Designing a minibinder for a YdhG-like protein

The target was a YdhG-like domain-containing protein from Actinomycetes, possibly just one domain of it.

Target sequence: MGAANDEAAIDAVAGTASPTVRRLVHDAVAMLRAVVPDAQLDVDAAAKLIGFTFAPGTYKGLFAGVIAHRGHVNLMFSNGVELISIAPEHLLQGTGKKARHITLTDPDQLADHEIRQLLRVAAERTRVSLS

Starting binder: PRRLIRAVRRIAEKFPDSPDVRFNVFGLVQMLRRAERTSDGGLLREIRAGFLEVLDLLEDAVREAERKAAQ

Backbone model:
Amino acid sequence: MGAANDEAAIDAVAGTASPTVRRLVHDAVAMLRAVVPDAQLDVDAAAKLIGFTFAPGTYKGLFAGVIAHRGHVNLMFSNGVELISIAPEHLLQGTGKKARHITLTDPDQLADHEIRQLLRVAAERTRVSLS
Amino acid sequence: PRRLIRAVRRIAEKFPDSPDVRFNVFGLVQMLRRAERTSDGGLLREIRAGFLEVLDLLEDAVREAERKAAQ
Repeated sequence: MGAANDEAAIDAVAGTASPTVRRLVHDAVAMLRAVVPDAQLDVDAAAKLIGFTFAPGTYKGLFAGVIAHRGHVNLMFSNGVELISIAPEHLLQGTGKKARHITLTDPDQLADHEIRQLLRVAAERTRVSLS
Repeated sequence: PRRLIRAVRRIAEKFPDSPDVRFNVFGLVQMLRRAERTSDGGLLREIRAGFLEVLDLLEDAVREAERKAAQ
């Protein structure tokens, strides 16, 4: 873990967002920590963003993130285009060359085991690419 | 390095609804902060790759804006 008071930093990412967005930020981070406990967090409250990395300060180590918006949260996958073949249809969104995301508007979405599996695969692929 | 980091952050501020821009700018900023502490050819190659990724995303954003203007 990065900062000693991660909970305050995570809460600051939500800022003045709705109670639903605040709940989503915390629940998404909790899920990521549970699925990938060895990942390090890079919190940037000014950017309303939490990065998850195996190698701080590198692009290659950054495999996932949580981005707060006014009305929703995006769960980012750095190399999400590589996850499309194993993801349920329409789960991954985005048109970029590498990144994909899941749009979260309801905490119940985080109960979806497919999201946890995508995180697990993304983390493992990143570990392999770093070795 | 502080001036460059601020300039790069402004890019994400111009595209607040694009998670791809915001996420890639974040990664680039983290690499730039690390570069303040080290001179490493591998890190410089990663920084160059990060700038190229952000440029690709900006090109996509411009094409999308042009498509909407033509409607």

All structures and binding changes described here were computed, not measured in the lab.

Round 1. We began with D56->N in the binder's third helix, where the aspartate formed a salt bridge with target K97. What the mutation did to predicted binding was leave it as it was. Asparagine, similar in size but uncharged, only grazed K97, so that bridge appeared dispensable. The starting design remained our baseline.

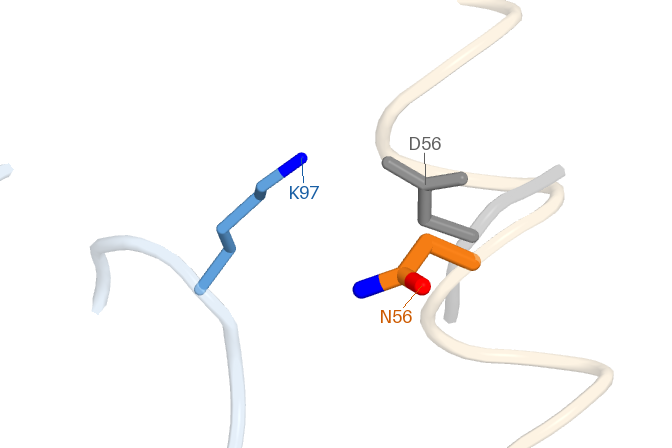
D56->N near target K97, with the old side chain gray, the new one orange and the target's residues blue. Here and below, any dashes link polar atoms that lie close in one sampled model; the text counts only contacts that most of the models share.

Round 2. Next came L43->M, at a third-helix leucine that just brushed target G57. In this variant, the modelled association was about as strong as in the baseline. Methionine made the same faint contact, suggesting that either hydrophobic side chain suited this peripheral spot. We kept leucine.

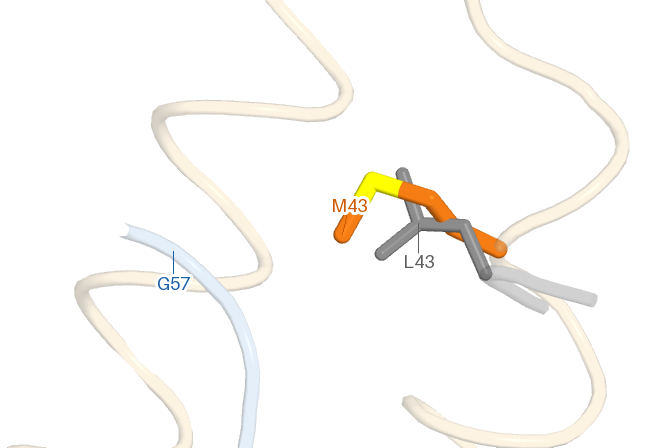
L43->M beside target G57.

Round 3. F26->I took us to the binder's second helix, where the phenylalanine lay against target D42, D44, L49, G51 and L62. When the binder carried this mutation, its predicted affinity fell sharply. Isoleucine kept D44 and L49 and reached A47, but lost D42, G51 and L62. New contacts from the third helix did not compensate. A short, branched side chain probably could not cover the strand surface that the flat ring had spanned, and F26 stayed.

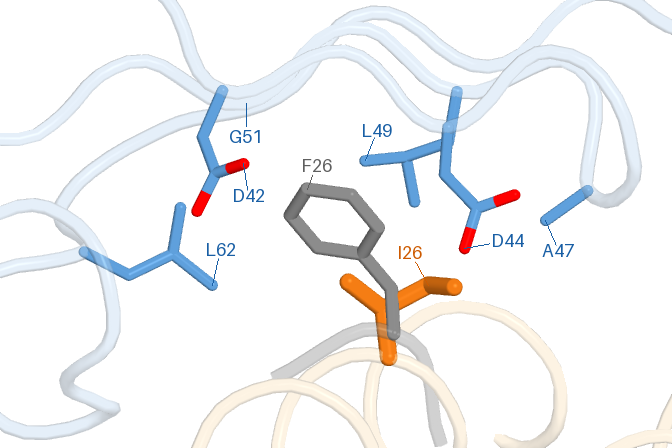
F26->I with target D42, D44, A47, L49, G51 and L62.

Round 4. R22->H replaced a second-helix arginine that hydrogen-bonded to the backbone of target A47 and A68 and rested on I67. Relative to the baseline, it seemed to disfavor complex formation in the model. Histidine made neither bond and only skimmed L49 and I67, although binder D20 and Q30 gained hydrogen bonds elsewhere. Its short, polar ring may have offered neither arginine's reach nor good hydrophobic packing. We retained arginine.

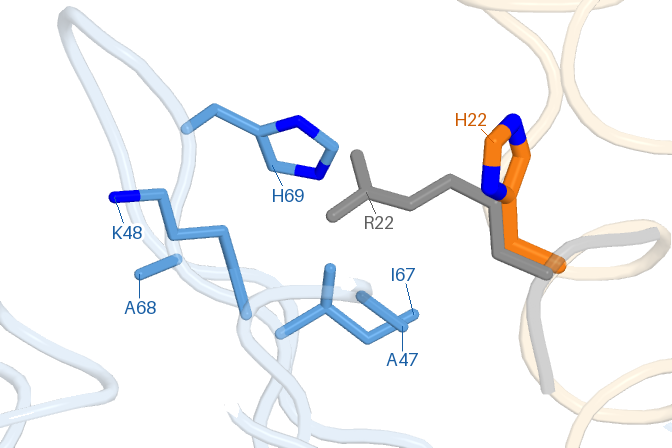
R22->H with target A47, K48, I67, A68 and H69.

Round 5. Further along that helix, Q30->H changed a glutamine in marginal contact with target D42 and G57. Compared with the baseline, its predicted binding was judged equivalent. Histidine hydrogen-bonded to D42 and settled against G57 and T58, but binder M31 lost T58 and binder R34 lost G57. The gains and losses may have cancelled, and the mutation was not kept.

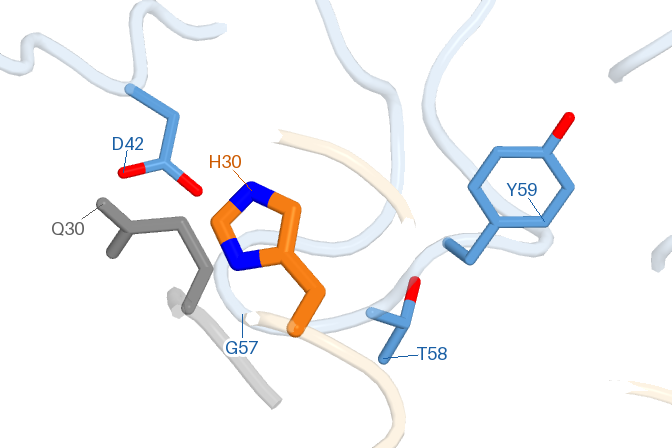
Q30->H with target D42, G57, T58 and Y59.

Round 6. F23->L concerned a second-helix phenylalanine nestled among target L49, L62, A64, G65, M76 and S78. By the prediction, this variant probably bound worse than the baseline. Leucine held on to L62, M76 and S78 but no longer packed against L49, A64 or G65. Being hydrophobic was apparently not enough, since this largely nonpolar patch seemed to need the ring's bulk. F23 remained.

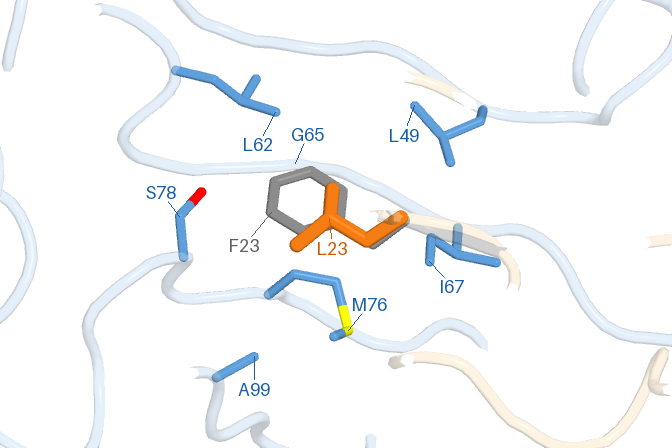
F23->L with target L49, L62, G65, I67, M76, S78 and A99.

Round 7. G50->W put a large ring on the third helix, where glycine had scarcely met target Y59. The predicted effect on binding was essentially nil. Tryptophan leaned on Y59 and L62, while binder N24 lost its hydrogen bonds to Y59. There was evidently room for it, but the new packing may only have replaced what was lost. The baseline stood.

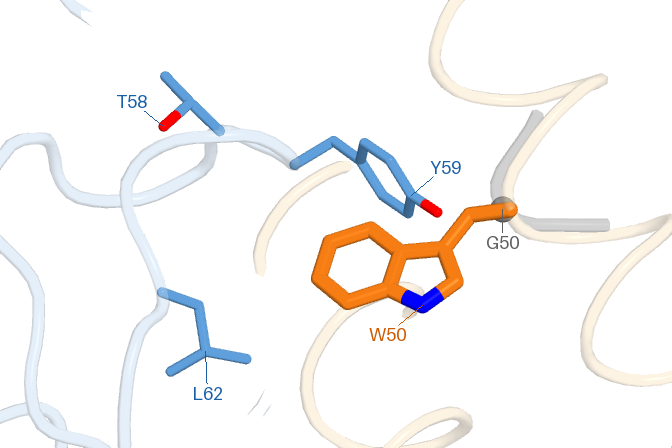
G50->W with target T58, Y59 and L62.

Round 8. With D56->Q, we returned to the aspartate that paired with target K97. Modelled binding in this variant was as strong as in the baseline. Glutamine found no lasting contact with the target, again suggesting that the charge at position 56 contributed little. It was not adopted.

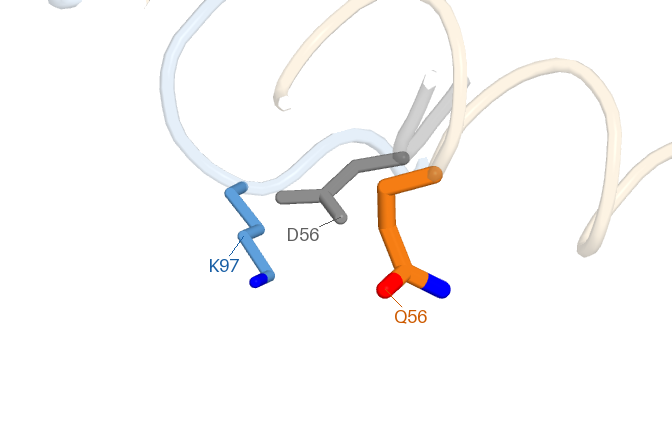
D56->Q near target K97.

Round 9. G27->A added a methyl group in the second helix, where glycine lay in faint contact with target Y59 and L62. With this mutation, the binder's expected affinity rose greatly. Alanine packed against Y59, as did binder E46, and binder R34 gained a hydrogen bond to the backbone of target P56 and contact with T58. Binder N24 gave up its hydrogen bonds to Y59. The methyl probably filled a small gap beside the tyrosine, and alanine also favors a helix more than glycine does. This variant became the baseline.

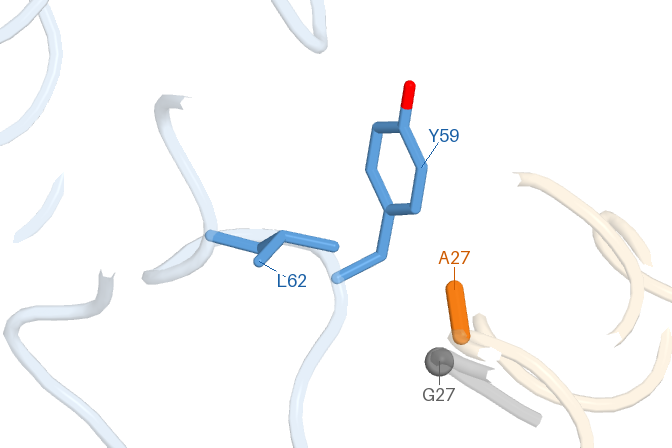
G27->A with target Y59 and L62.

Round 10. P1->Y altered the binder's first residue, a loop proline with no stable target contact. Relative to the new baseline, it seemed to strongly disfavor the predicted complex. Tyrosine made no stable contact either. Binder R34 lost its hold on target P56 and T58, and binder E53 lost a hydrogen bond to the K97 backbone, but the contacts did not explain how position 1 could cause this. Proline stayed.

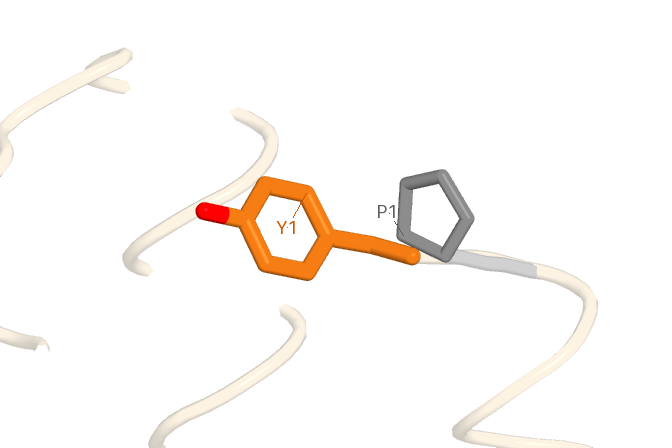
P1->Y, with no target residue close enough to be drawn.

Round 11. D56->P placed proline in the third helix, again in place of the aspartate bridging to target K97. Set against the baseline, its computed binding was judged better. Proline had no steady contact with the target, but other residues on its helix changed partners. Binder E53 gained packing on Y59 and a salt bridge with K98, while binder E46 moved from Y59 to T58.

Because asparagine and glutamine had changed little, removing the charge was an unlikely explanation on its own. Proline tends to bend a helix, and it may have reseated this one. The baseline now carried G27->A + D56->P.

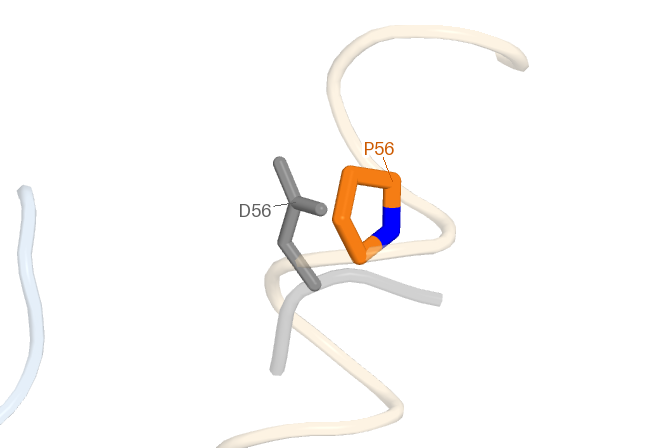
D56->P, with the old binder laid onto the new pose and no target residue close enough to be drawn.

Round 12. One turn along, D60->S removed the aspartate that formed a salt bridge with target K97 in this baseline. The prediction was that it probably bound far worse. Serine, short and neutral, made no persistent contact, and binder R34 also lost its bond to the backbone of target P56. Unlike the earlier bridge from position 56, this one seemed to matter, perhaps by anchoring the end of the helix. We kept D60.

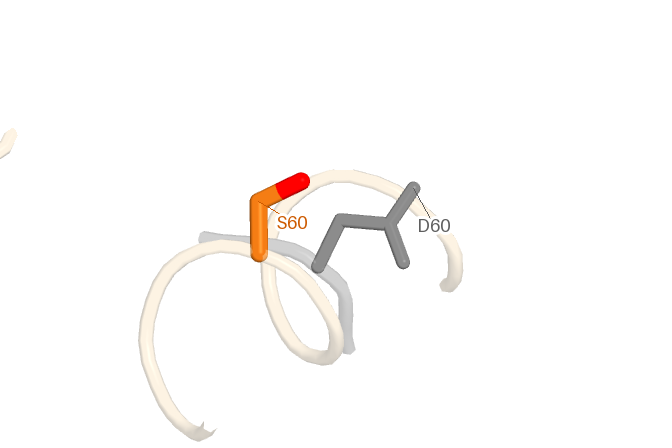
D60->S, with the old binder laid onto the new pose and no target residue close enough to be drawn.

Round 13. P16->A lay in the loop before the second helix, where proline lightly touched target H69. What it did to predicted binding was weaken it severely. Alanine touched H69 just as lightly, so local contact did not account for the drop. Farther away, binder R34, E46 and V54 lost contacts with target P56, K60 and Y59, respectively. Proline's rigidity may have helped position the helices, and it was retained.

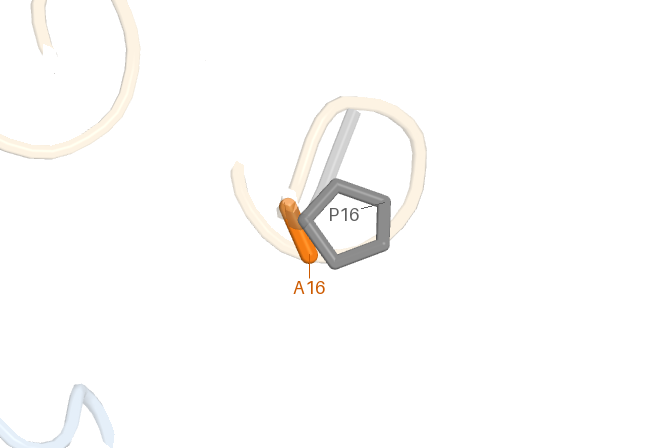
P16->A, with no target residue close enough to be drawn.

Round 14. P19->R changed a proline early in the second helix that sat against target N74, M76 and H101. The modelled interaction was about as strong as the baseline's. Arginine preserved that packing and added hydrogen bonds to N74 and H101. Such bonds may barely repay the cost of shedding water and ordering a long side chain. The baseline was unchanged.

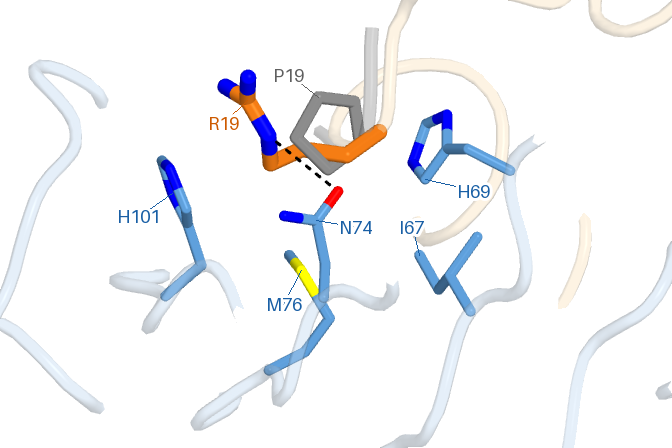
P19->R with target I67, H69, N74, M76 and H101.

Round 15. R22->L revisited the arginine, which now hydrogen-bonded to target H69 as well as the backbone of A47 and A68. With leucine there, predicted affinity held steady. The hydrogen bonds disappeared, and leucine packed against I67. They were therefore probably not essential, and histidine's earlier cost may have reflected poor packing, although it was tested on a different baseline. Arginine stayed.

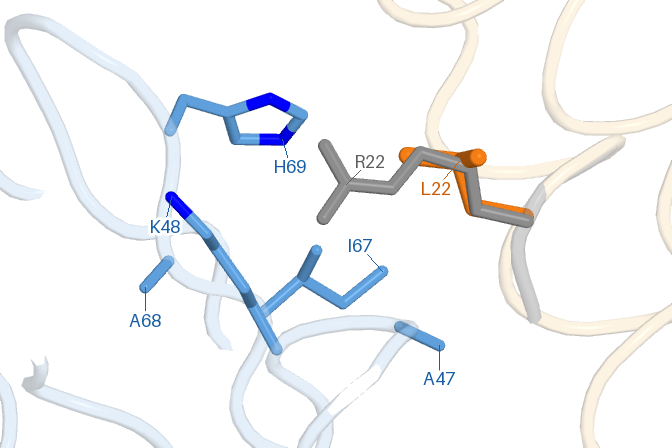
R22->L with target A47, K48, I67, A68 and H69.

Round 16. D20->S shortened a second-helix aspartate that hovered at the edge of target M76, G96 and A99. Relative to the baseline, it seemed to leave modelled complex formation unaffected. Serine only brushed M76. Neither residue engaged the target much, which probably explained the tolerance, and we kept D20.

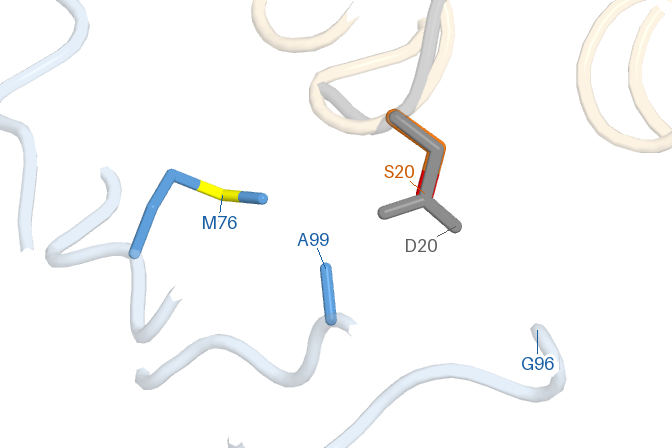
D20->S with target M76, G96 and A99.

Round 17. E46->H replaced a third-helix glutamate resting against target T58 and K60. Weighed against the baseline, its predicted binding was judged equivalent. Histidine held no steady target contact, so the glutamate's packing had apparently added little. The mutation was not carried forward.

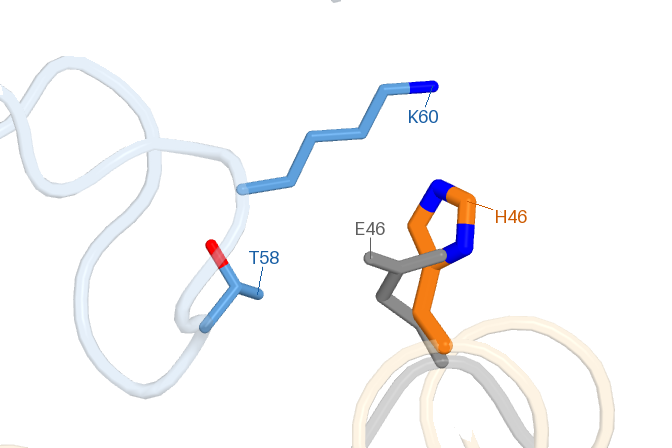
E46->H with target T58 and K60.

The best design overall was thus G27->A + D56->P, with a confidently modelled interface and far better predicted binding than the start.

Final binder: PRRLIRAVRRIAEKFPDSPDVRFNVFALVQMLRRAERTSDGGLLREIRAGFLEVLPLLEDAVREAERKAAQ

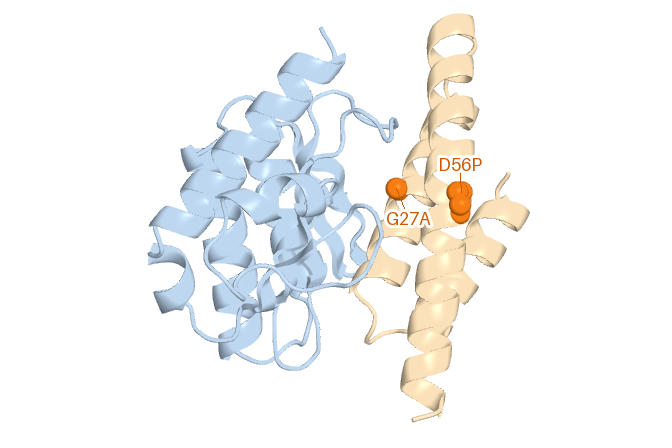
The whole final complex, with the target pale blue, the binder pale orange and the side chains that differ from the start as orange spheres.

So what did this target want? The predictions favored a second helix presenting large aromatic rings, with F23 in the patch around target L49, L62 and M76, and F26 across the strand surface at D42, L49 and G51. They favored alanine over glycine at binder position 27, against target Y59. On the third helix, they favored proline at 56 and an acidic side chain at 60, where aspartate paired with target K97. Position 22 accepted either arginine or leucine, while the substitutions tried at 19, 20, 30, 43, 46 and 50 made little difference, even when they added contacts.

The predictions argued against smaller aliphatic side chains at 23 and 26, histidine at 22 and serine at 60. They also argued for keeping the binder's P1 and P16, whose replacement was costly even though they hardly met the target.